A glutamate on a helix of the target, a CopG family transcriptional regulator from Planococcus, sits where all three binding loops (CDRs) of the starting nanobody meet. None of these binders has been made or tested, so every structure and outcome is computed rather than measured.

Target sequence: MSKIEPKRLNKQPVEWELSELARNTVKHFSEYSERSEEAIVGRLIIGLLEDEDFVDWVRNKKNNKRILKELGLKLNDDL

Starting nanobody: QVQLQESGGGLVMTGGSLRLSCAVSGRTDSIKIIAWFRQAPGKEREFVSGMLWKVGLSYSADSVKDRFTISRDKTKNTVYLQMNSLKPEDTAVYYCAASLRLDDGFSTSESEYDYWGQGTQVTVSS

Backbone model:
Amino acid sequence: MSKIEPKRLNKQPVEWELSELARNTVKHFSEYSERSEEAIVGRLIIGLLEDEDFVDWVRNKKNNKRILKELGLKLNDDL
Amino acid sequence: QVQLQESGGGLVMTGGSLRLSCAVSGRTDSIKIIAWFRQAPGKEREFVSGMLWKVGLSYSADSVKDRFTISRDKTKNTVYLQMNSLKPEDTAVYYCAASLRLDDGFSTSESEYDYWGQGTQVTVSS
């Protein structure tokens, strides 16, 4: 087996205020799915990158290179 | 289920270019990530480049990010790997793989990919 990659993904705490509904939703979904609240929230947030309007907004920004570099991503043209 | 079939491999001189294709079929609406991996003789399979299937955002291993580009043709359900400035160390069997999951980061581990093609050989000669 190859060397073990770090699992931390450079995780750091964030300071967000979430509604009671949002907090309780992730709490109970964590219980249902047997996944940590952090994993659930992280997965949902990464899902924003599947929003076509958001990606189009990034594509059309004059200075999108900084955004893409911070995300570690490139925009690909469809063939 | 998802089925993947690679093509386009072959022999190319150092500095040359090659484009690999991966035909994707089956339940393609379930795919989250399509990625290319490669395995050189005597080595473990390693991540090369991956793409969010729906929107076309991509990420690549540092060793190839300036030379390889992953793309897709939405109308043909086909993913491509354009390989430029090829080096002998790029010699490997290249595999197309699919994951039906997103995580809180984009996986470069082969264990996160459940569907694999048969592979296509790329040989870069001096």
């Amino acid at each position: 087996m190859s060397k073990i990659e770090p699992k931390r993904l450079n995780k750091q705490p964030v300071e967000w205020e979430l509604s009671e509904l949002a907090r309780n939703t992730v709490k109970h979904f964590s219980e249902y799915s047997e996944r940590s609240e952090e994993a659930i929230v992280g997965r949902l947030i990464i899902g924003l990158l599947e929003d076509e309007d958001f990606v189009d907004w990034v594509r059309n920004k004059k200075n999108n290179k900084r955004i893409l570099k911070e995300l570690g991503l490139k925009l690909n043209d469809d063939l | 289920q998802v089925q993947l079939q690679e093509s386009g491999g072959g022999l190319v001189m150092t500095g040359g270019s090659l484009r690999l294709s991966c035909a994707v079929s089956g339940r393609t609406d379930s795919i989250k990530i399509i990625a290319w991996f490669r395995q050189a003789p005597g080595k473990e399979r390693e991540f090369v480049s991956g793409m969010l299937w729906k929107v076309g955002l991509s990420y690549s291993a540092d060793s190839v990010k300036d030379r390889f580009t992953i793309s897709r043709d939405k109308t043909k359900n086909t993913v491509y790997l354009q390989m430029n400035s090829l080096k002998p160390e790029d010699t490997a069997v290249y595999y197309c793989a699919a994951s039906l999951r997103l995580d809180d980061g984009f996986s470069t581990s082969e264990s996160e990919y459940d569907y694999w093609g048969q592979g296509t050989q790329v040989t870069v000669s001096s």

Numbering runs sequentially along each chain, without an antibody scheme, making that glutamate Glu50. Each step makes one mutation in the working design, the best binder so far.

Problem: Binder Val55, in CDR2, rests against the target's Glu50, Glu52 and its own Val55. What does p.Val55Ala do?

Solution: The variant is expected to be a weaker binder, and valine stays. No reliable pose emerges, perhaps because alanine is too small to cover this helical surface.

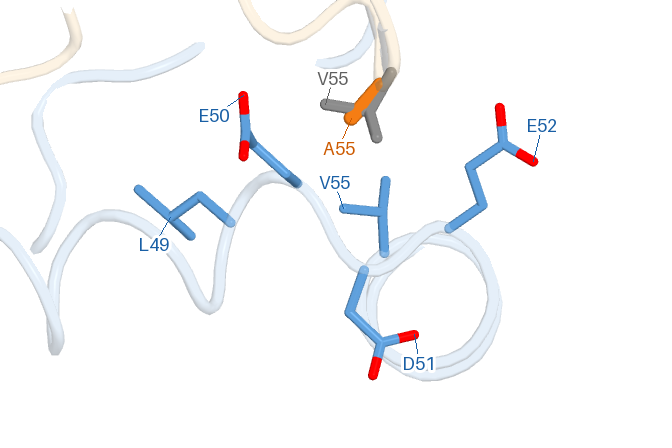
Mutation p.Val55Ala, with the old side chain gray, the new one orange, and target residues including Glu50, Glu52 and Val55 blue. Only one of the repeated predictions is pictured each time, with dashes for its possible hydrogen bonds; the discussion ignores those that don't recur across predictions.

Problem: Ser58 in CDR2 hydrogen-bonds to target Asn76 and, backbone to backbone, to target Lys74. How does p.Ser58Asp fare?

Solution: The calculation disfavors it, so it is dropped. The binder's placement becomes uncertain; even beside a lysine, stripping water from a carboxylate may cost too much.

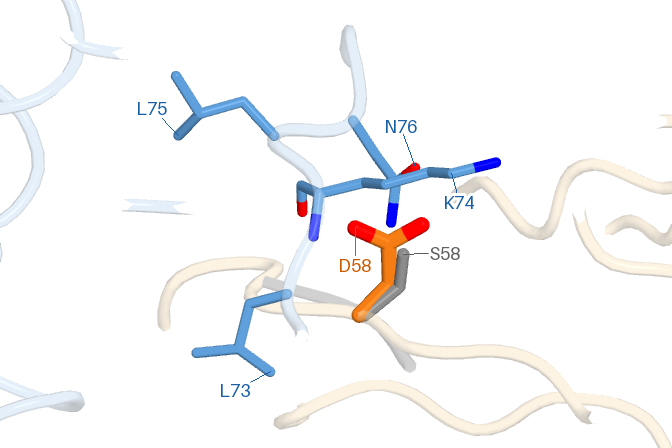
Mutation p.Ser58Asp, overlaid on the earlier pose beside target Lys74 and Asn76.

Problem: Asp103 in CDR3 forms a salt bridge with target Arg35. What follows from reversing its charge with p.Asp103Arg?

Solution: This is predicted to be advantageous and enters the working design. Arg103 only grazes target Arg43 and Ile46. Binder Phe106 leaves target Ile46 and Leu49 and reaches Gly72, while binder Leu57 loses target Val55. These contacts do not explain the gain.

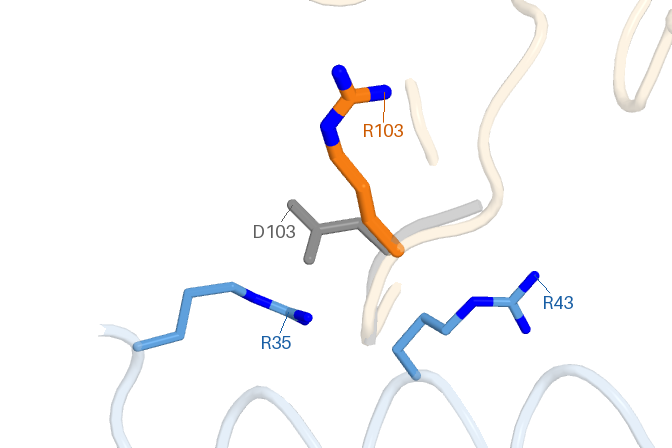
Mutation p.Asp103Arg with target Arg35 and Arg43.

Problem: Leu102 in CDR3 lies against target Arg43, Ile46 and Glu50. What happens with the polar replacement p.Leu102Gln?

Solution: A much weaker binder is expected, and leucine remains. The complex cannot be modelled reliably. Leucine probably covers nonpolar parts of these side chains, which suit an amide less well.

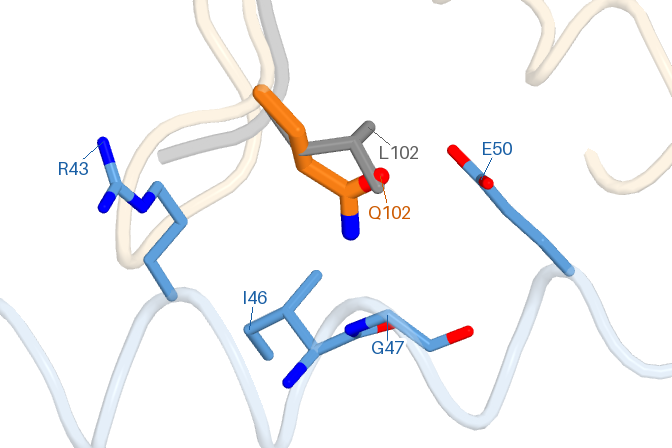
Mutation p.Leu102Gln beside target Arg43, Ile46 and Glu50.

Problem: The same leucine touches both acidic Glu50 and basic Arg43 on the target. How is p.Leu102Arg received?

Solution: It is strongly disfavored by the calculation and discarded. No clear binding arrangement appears. Lost hydrophobic packing is again plausible, perhaps compounded by repulsion from Arg43.

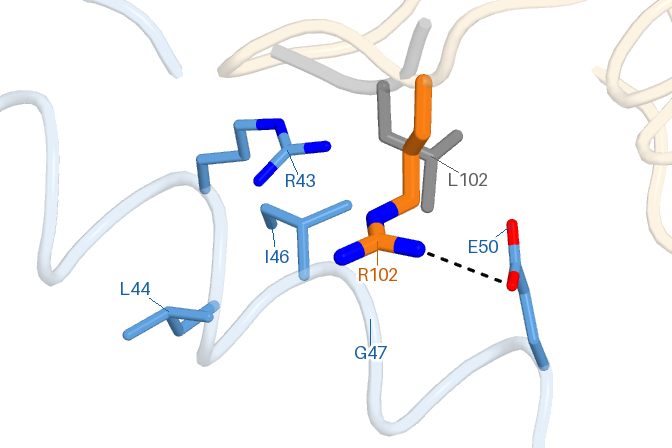
Mutation p.Leu102Arg beside target Arg43, Ile46 and Glu50.

Problem: Lys32 in CDR1 makes a salt bridge with target Glu50 but sits near the like charge of target Arg43. What is the net effect of p.Lys32Asn?

Solution: The mutation is predicted to be very damaging, so lysine stays. The pose is left in doubt. The salt bridge, which short, neutral asparagine cannot make, likely outweighs the repulsion.

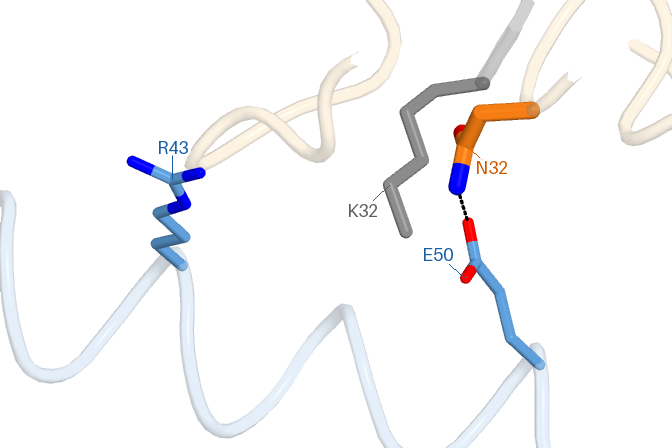
Mutation p.Lys32Asn with target Arg43 and Glu50.

Problem: Phe106 in CDR3 leans on Gly72 and Leu73 in a target loop. What does p.Phe106Ser bring?

Solution: The calculation heavily disfavors it, and it is set aside. There is no dependable pose, presumably because small, polar serine leaves this hydrophobic spot uncovered.

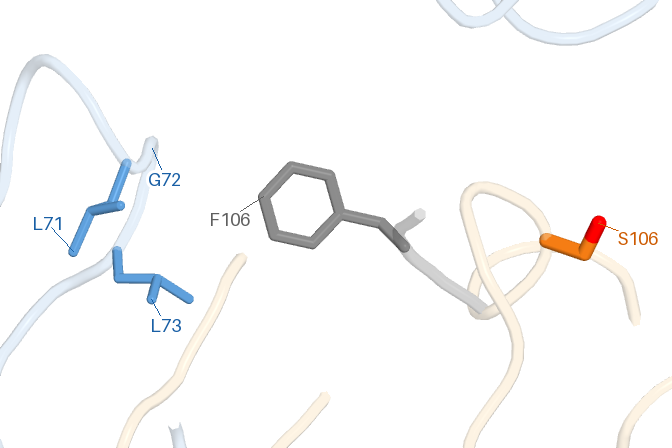
Mutation p.Phe106Ser, overlaid on the earlier pose near target Gly72 and Leu73.

Problem: Leu52 in CDR2 meets target Leu49. How does p.Leu52Thr compare?

Solution: This variant is expected to be a far weaker binder and is not kept. Its position on the target is unresolved. Threonine may be too short and polar to pack against Leu49.

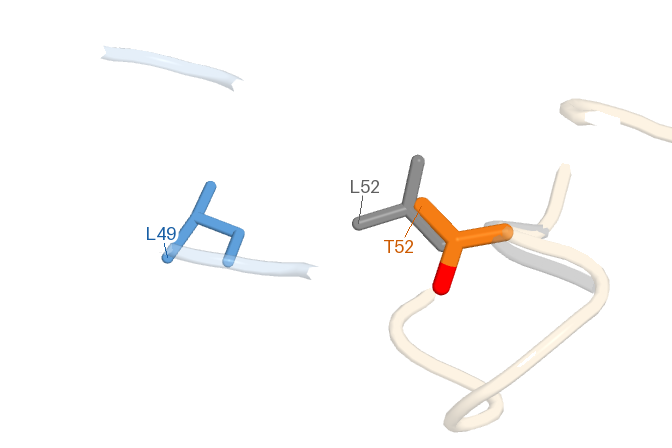
Mutation p.Leu52Thr with target Leu49.

Problem: Asp104 in CDR3 sits against Gly42 on a target helix. What comes of p.Asp104Phe?

Solution: It is predicted to be severely damaging, and aspartate stays. No trustworthy complex results. Glycine lets a partner approach the helix closely, so there may be no room for a ring, though the lost charge could also matter.

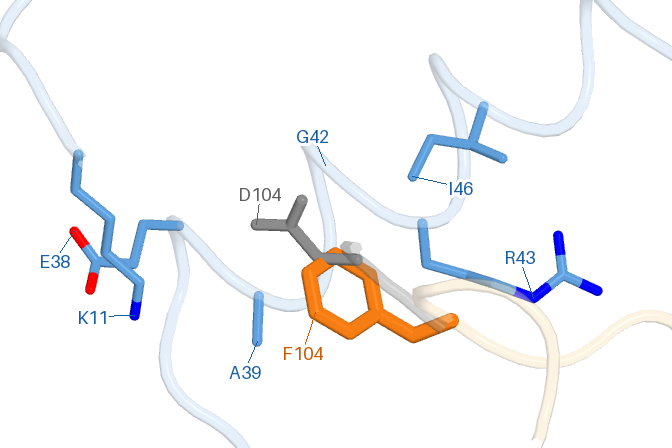
Mutation p.Asp104Phe near target Lys11, Gly42 and Ile46.

Problem: Leu57 in CDR2 nestles among target Leu49, Leu73 and Leu75. How does this cluster respond to p.Leu57Tyr?

Solution: Tyrosine is strongly disfavored by the calculation and dropped. The binder finds no convincing placement, suggesting that a rigid ring with a polar tip fits poorly among these leucines.

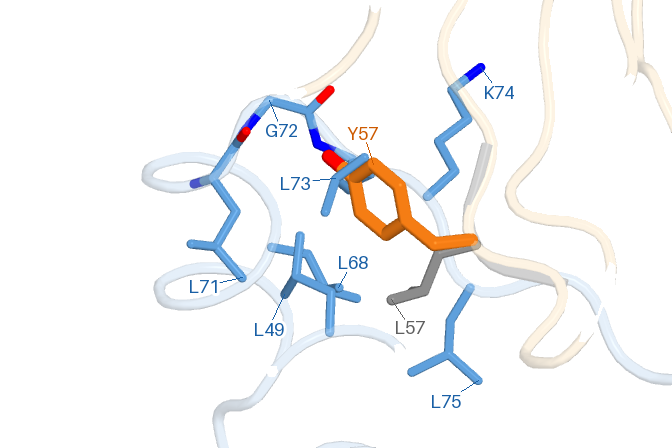
Mutation p.Leu57Tyr, overlaid on the earlier pose among target Leu49, Leu73 and Leu75.

Problem: Binder Val55 still touches target Glu50, Glu52 and Val55. What does p.Val55Thr change?

Solution: A stronger binder is expected, and Thr55 joins the working design. It keeps those contacts and adds a hydrogen bond to the backbone of target Leu49, while binder Leu57 regains target Val55. Unlike alanine, threonine preserves valine's branched shape, so its hydroxyl probably adds a bond at little cost to packing.

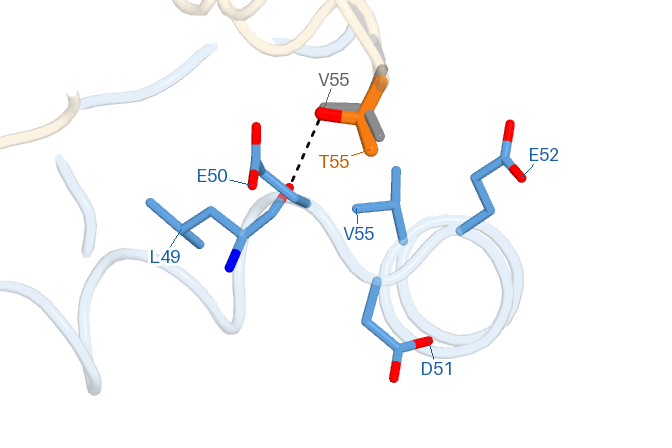
Mutation p.Val55Thr with target Leu49, Glu50, Glu52 and Val55.

Problem: Binder Ser58 now contacts the target through its backbone hydrogen bond with Lys74. What about p.Ser58Tyr?

Solution: The calculation favors it, and Tyr58 is carried forward. The backbone bond persists, tyrosine lies against target Lys74 and Leu75, and binder Lys54 gains contact with target Glu50. The ring likely supplies a packing surface that serine and aspartate lack.

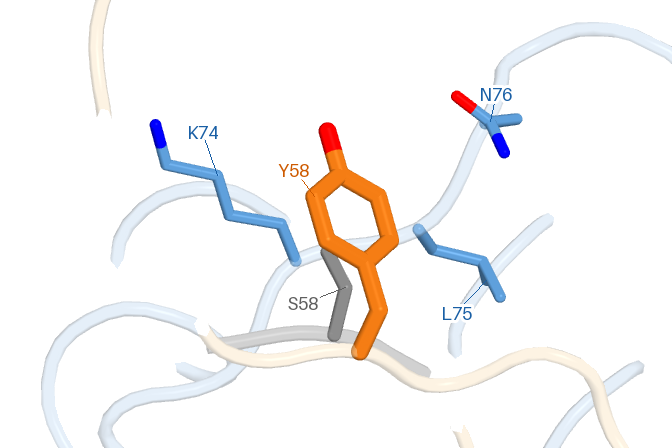
Mutation p.Ser58Tyr beside target Lys74, Leu75 and Asn76.

Problem: Binder Phe106 continues to cover target Gly72 and Leu73. Where does p.Phe106Leu lead?

Solution: It is predicted to be tolerated, with no clear gain, so phenylalanine stays. Leu106 touches only Leu73, and binder Tyr58 picks up target Asn76. Given the serine result, hydrophobic bulk seems to matter more here than aromaticity.

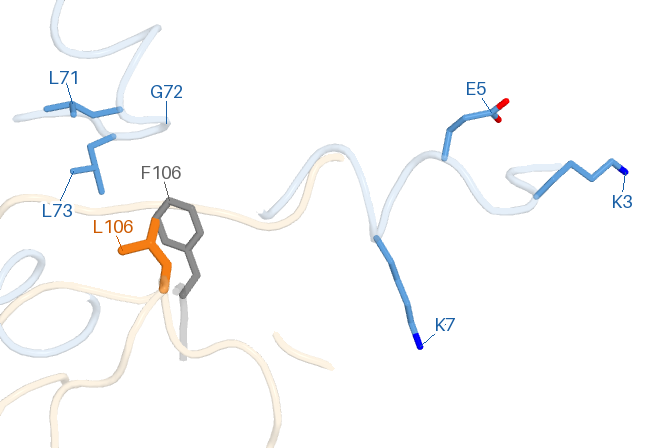
Mutation p.Phe106Leu near target Leu71, Gly72 and Leu73.

Problem: Binder Leu102 now rests on target Arg43 and Glu50. How does p.Leu102Thr fare?

Solution: The variant is expected to be a much weaker binder and is rejected. Thr102 hydrogen-bonds to Glu50, but the packing on Arg43 goes, and binder Phe106 loses target Gly72. The new bond apparently cannot repay the loss of leucine's nonpolar surface.

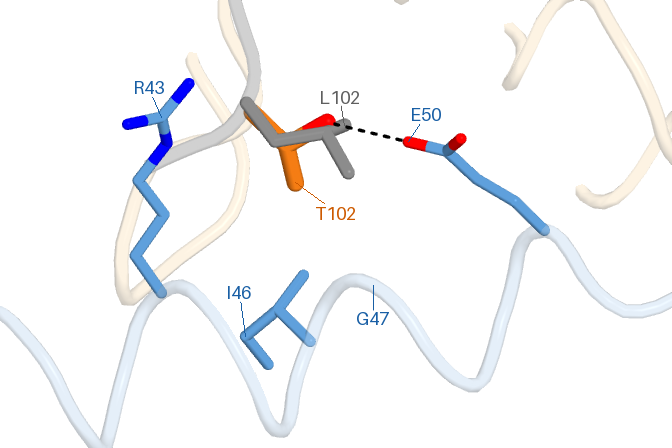
Mutation p.Leu102Thr with target Arg43 and Glu50.

Problem: Ser107 in CDR3 has no lasting contact with the target. What is the effect of p.Ser107Trp?

Solution: The calculation disfavors this step, and serine remains. Trp107 reaches target Leu73, but binder Tyr59 loses that same residue. Binder Asp104 shifts from target Gly42 to Ile46, and binder Phe106 leaves target Gly72. The large ring seems to displace existing packing.

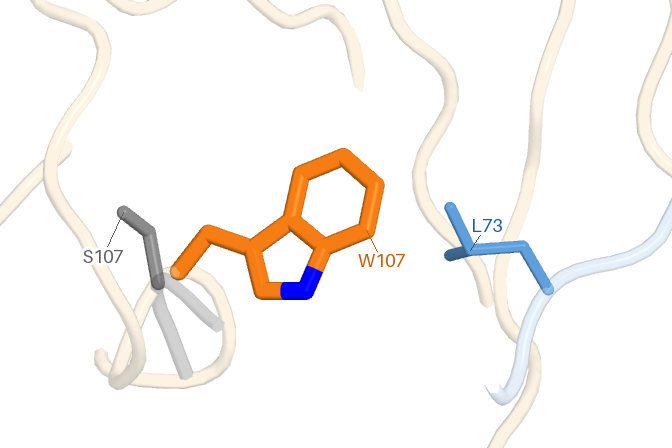
Mutation p.Ser107Trp with target Leu73.

Problem: Binder Leu57 contacts target Leu49, Val55, Leu73 and Leu75. What happens with p.Leu57Arg?

Solution: It is predicted to be highly damaging, so leucine is retained. Modelling gives no settled pose. Burying a charge here is probably costly, and arginine, like tyrosine, may also be too large.

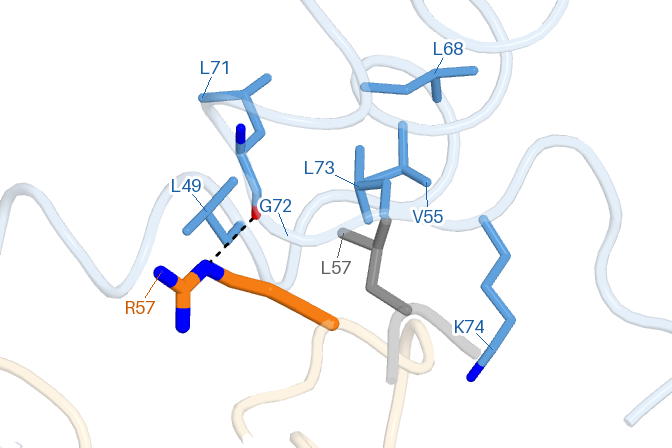
Mutation p.Leu57Arg among target Leu49, Val55 and Leu73.

Problem: Binder Leu52 still sits against target Leu49. What does p.Leu52Phe do?

Solution: Predicted binding is about the same, leaving the working design unchanged. Phe52 touches target Ile46 as well as Leu49, but binder Lys54, Tyr59 and Phe106 lose target Glu52, Leu73 and Gly72, respectively. Gains and losses may cancel.

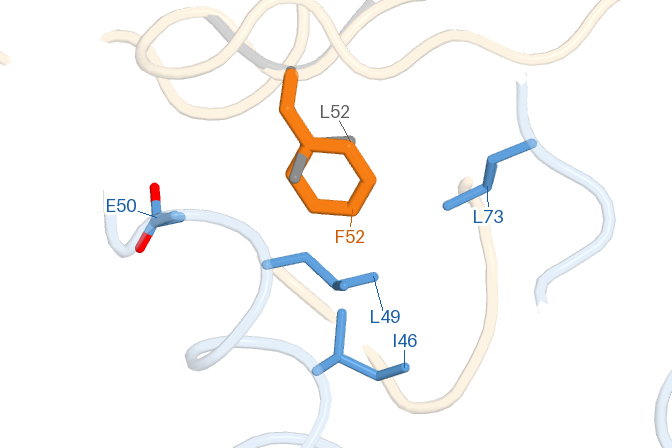
Mutation p.Leu52Phe near target Ile46 and Leu49.

Problem: Binder Tyr58 lies along target Lys74 and Leu75, with a backbone hydrogen bond to the former. What follows when p.Tyr58Phe removes its hydroxyl?

Solution: The calculation has no real preference, and tyrosine stays. Phe58 makes the same contacts, which suggests that the ring is the useful part.

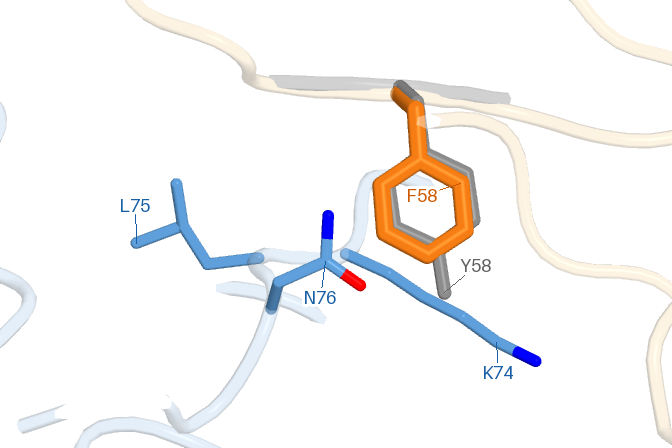
Mutation p.Tyr58Phe beside target Lys74, Leu75 and Asn76.

Problem: Binder Leu102 spans target Arg43 and Glu50. What results from removing its side chain with p.Leu102Gly?

Solution: A far weaker binder is expected, and the mutation is dropped. Gly102 merely brushes Arg43. Lost packing is the likely cause, possibly along with a floppier loop.

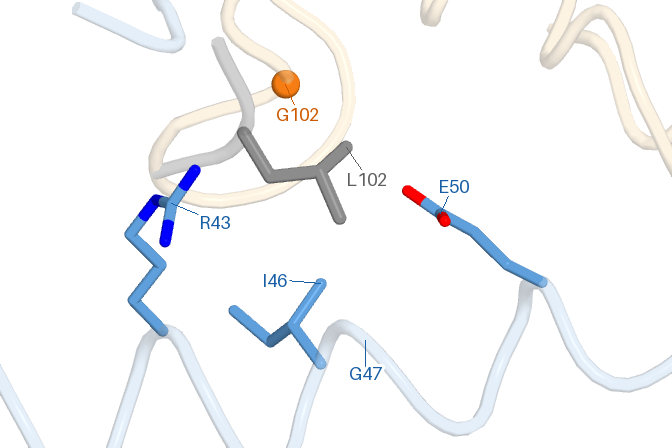
Mutation p.Leu102Gly with target Arg43, Ile46 and Glu50.

The best design overall carries p.Val55Thr, p.Ser58Tyr and p.Asp103Arg. It is expected to be a much stronger binder than the starting nanobody, although its interface is modelled with only moderate confidence.

Final sequence: QVQLQESGGGLVMTGGSLRLSCAVSGRTDSIKIIAWFRQAPGKEREFVSGMLWKTGLYYSADSVKDRFTISRDKTKNTVYLQMNSLKPEDTAVYYCAASLRLRDGFSTSESEYDYWGQGTQVTVSS

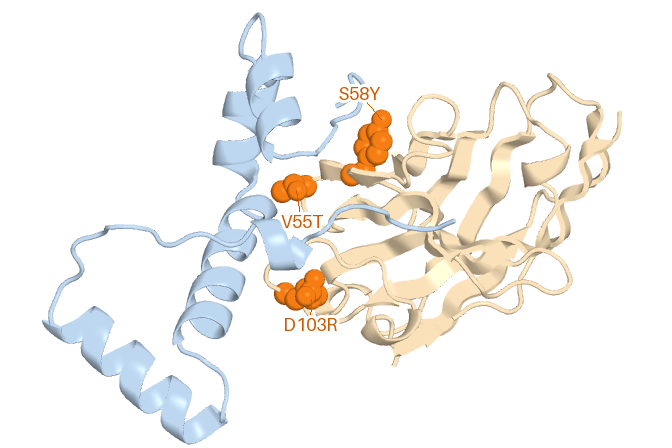
The final complex, with the target pale blue, the binder pale orange and the side chains that differ from the start as orange spheres.

Against this target, the predictions favor a binder that covers the hydrophobic surface around target Leu49, Leu73 and Leu75. That means leucine at binder position 57 and either leucine or phenylalanine at 52 and 106. Nearby, they favor threonine at 55, which packs while bonding to the target's backbone, and an aromatic ring at 58, alongside target Lys74. Around target Glu50, they favor binder Lys32 for its salt bridge and Leu102 over every replacement tried. Aspartate is preferred to phenylalanine at 104, and arginine to aspartate at 103, the latter for reasons the contacts leave unclear.

The predictions argue against small or polar replacements at binder positions 52, 102 and 106, tyrosine or arginine at 57, alanine at 55, aspartate at 58 and tryptophan at 107. In these models, an added hydrogen bond or ring tends to pay off when the packing already in place survives.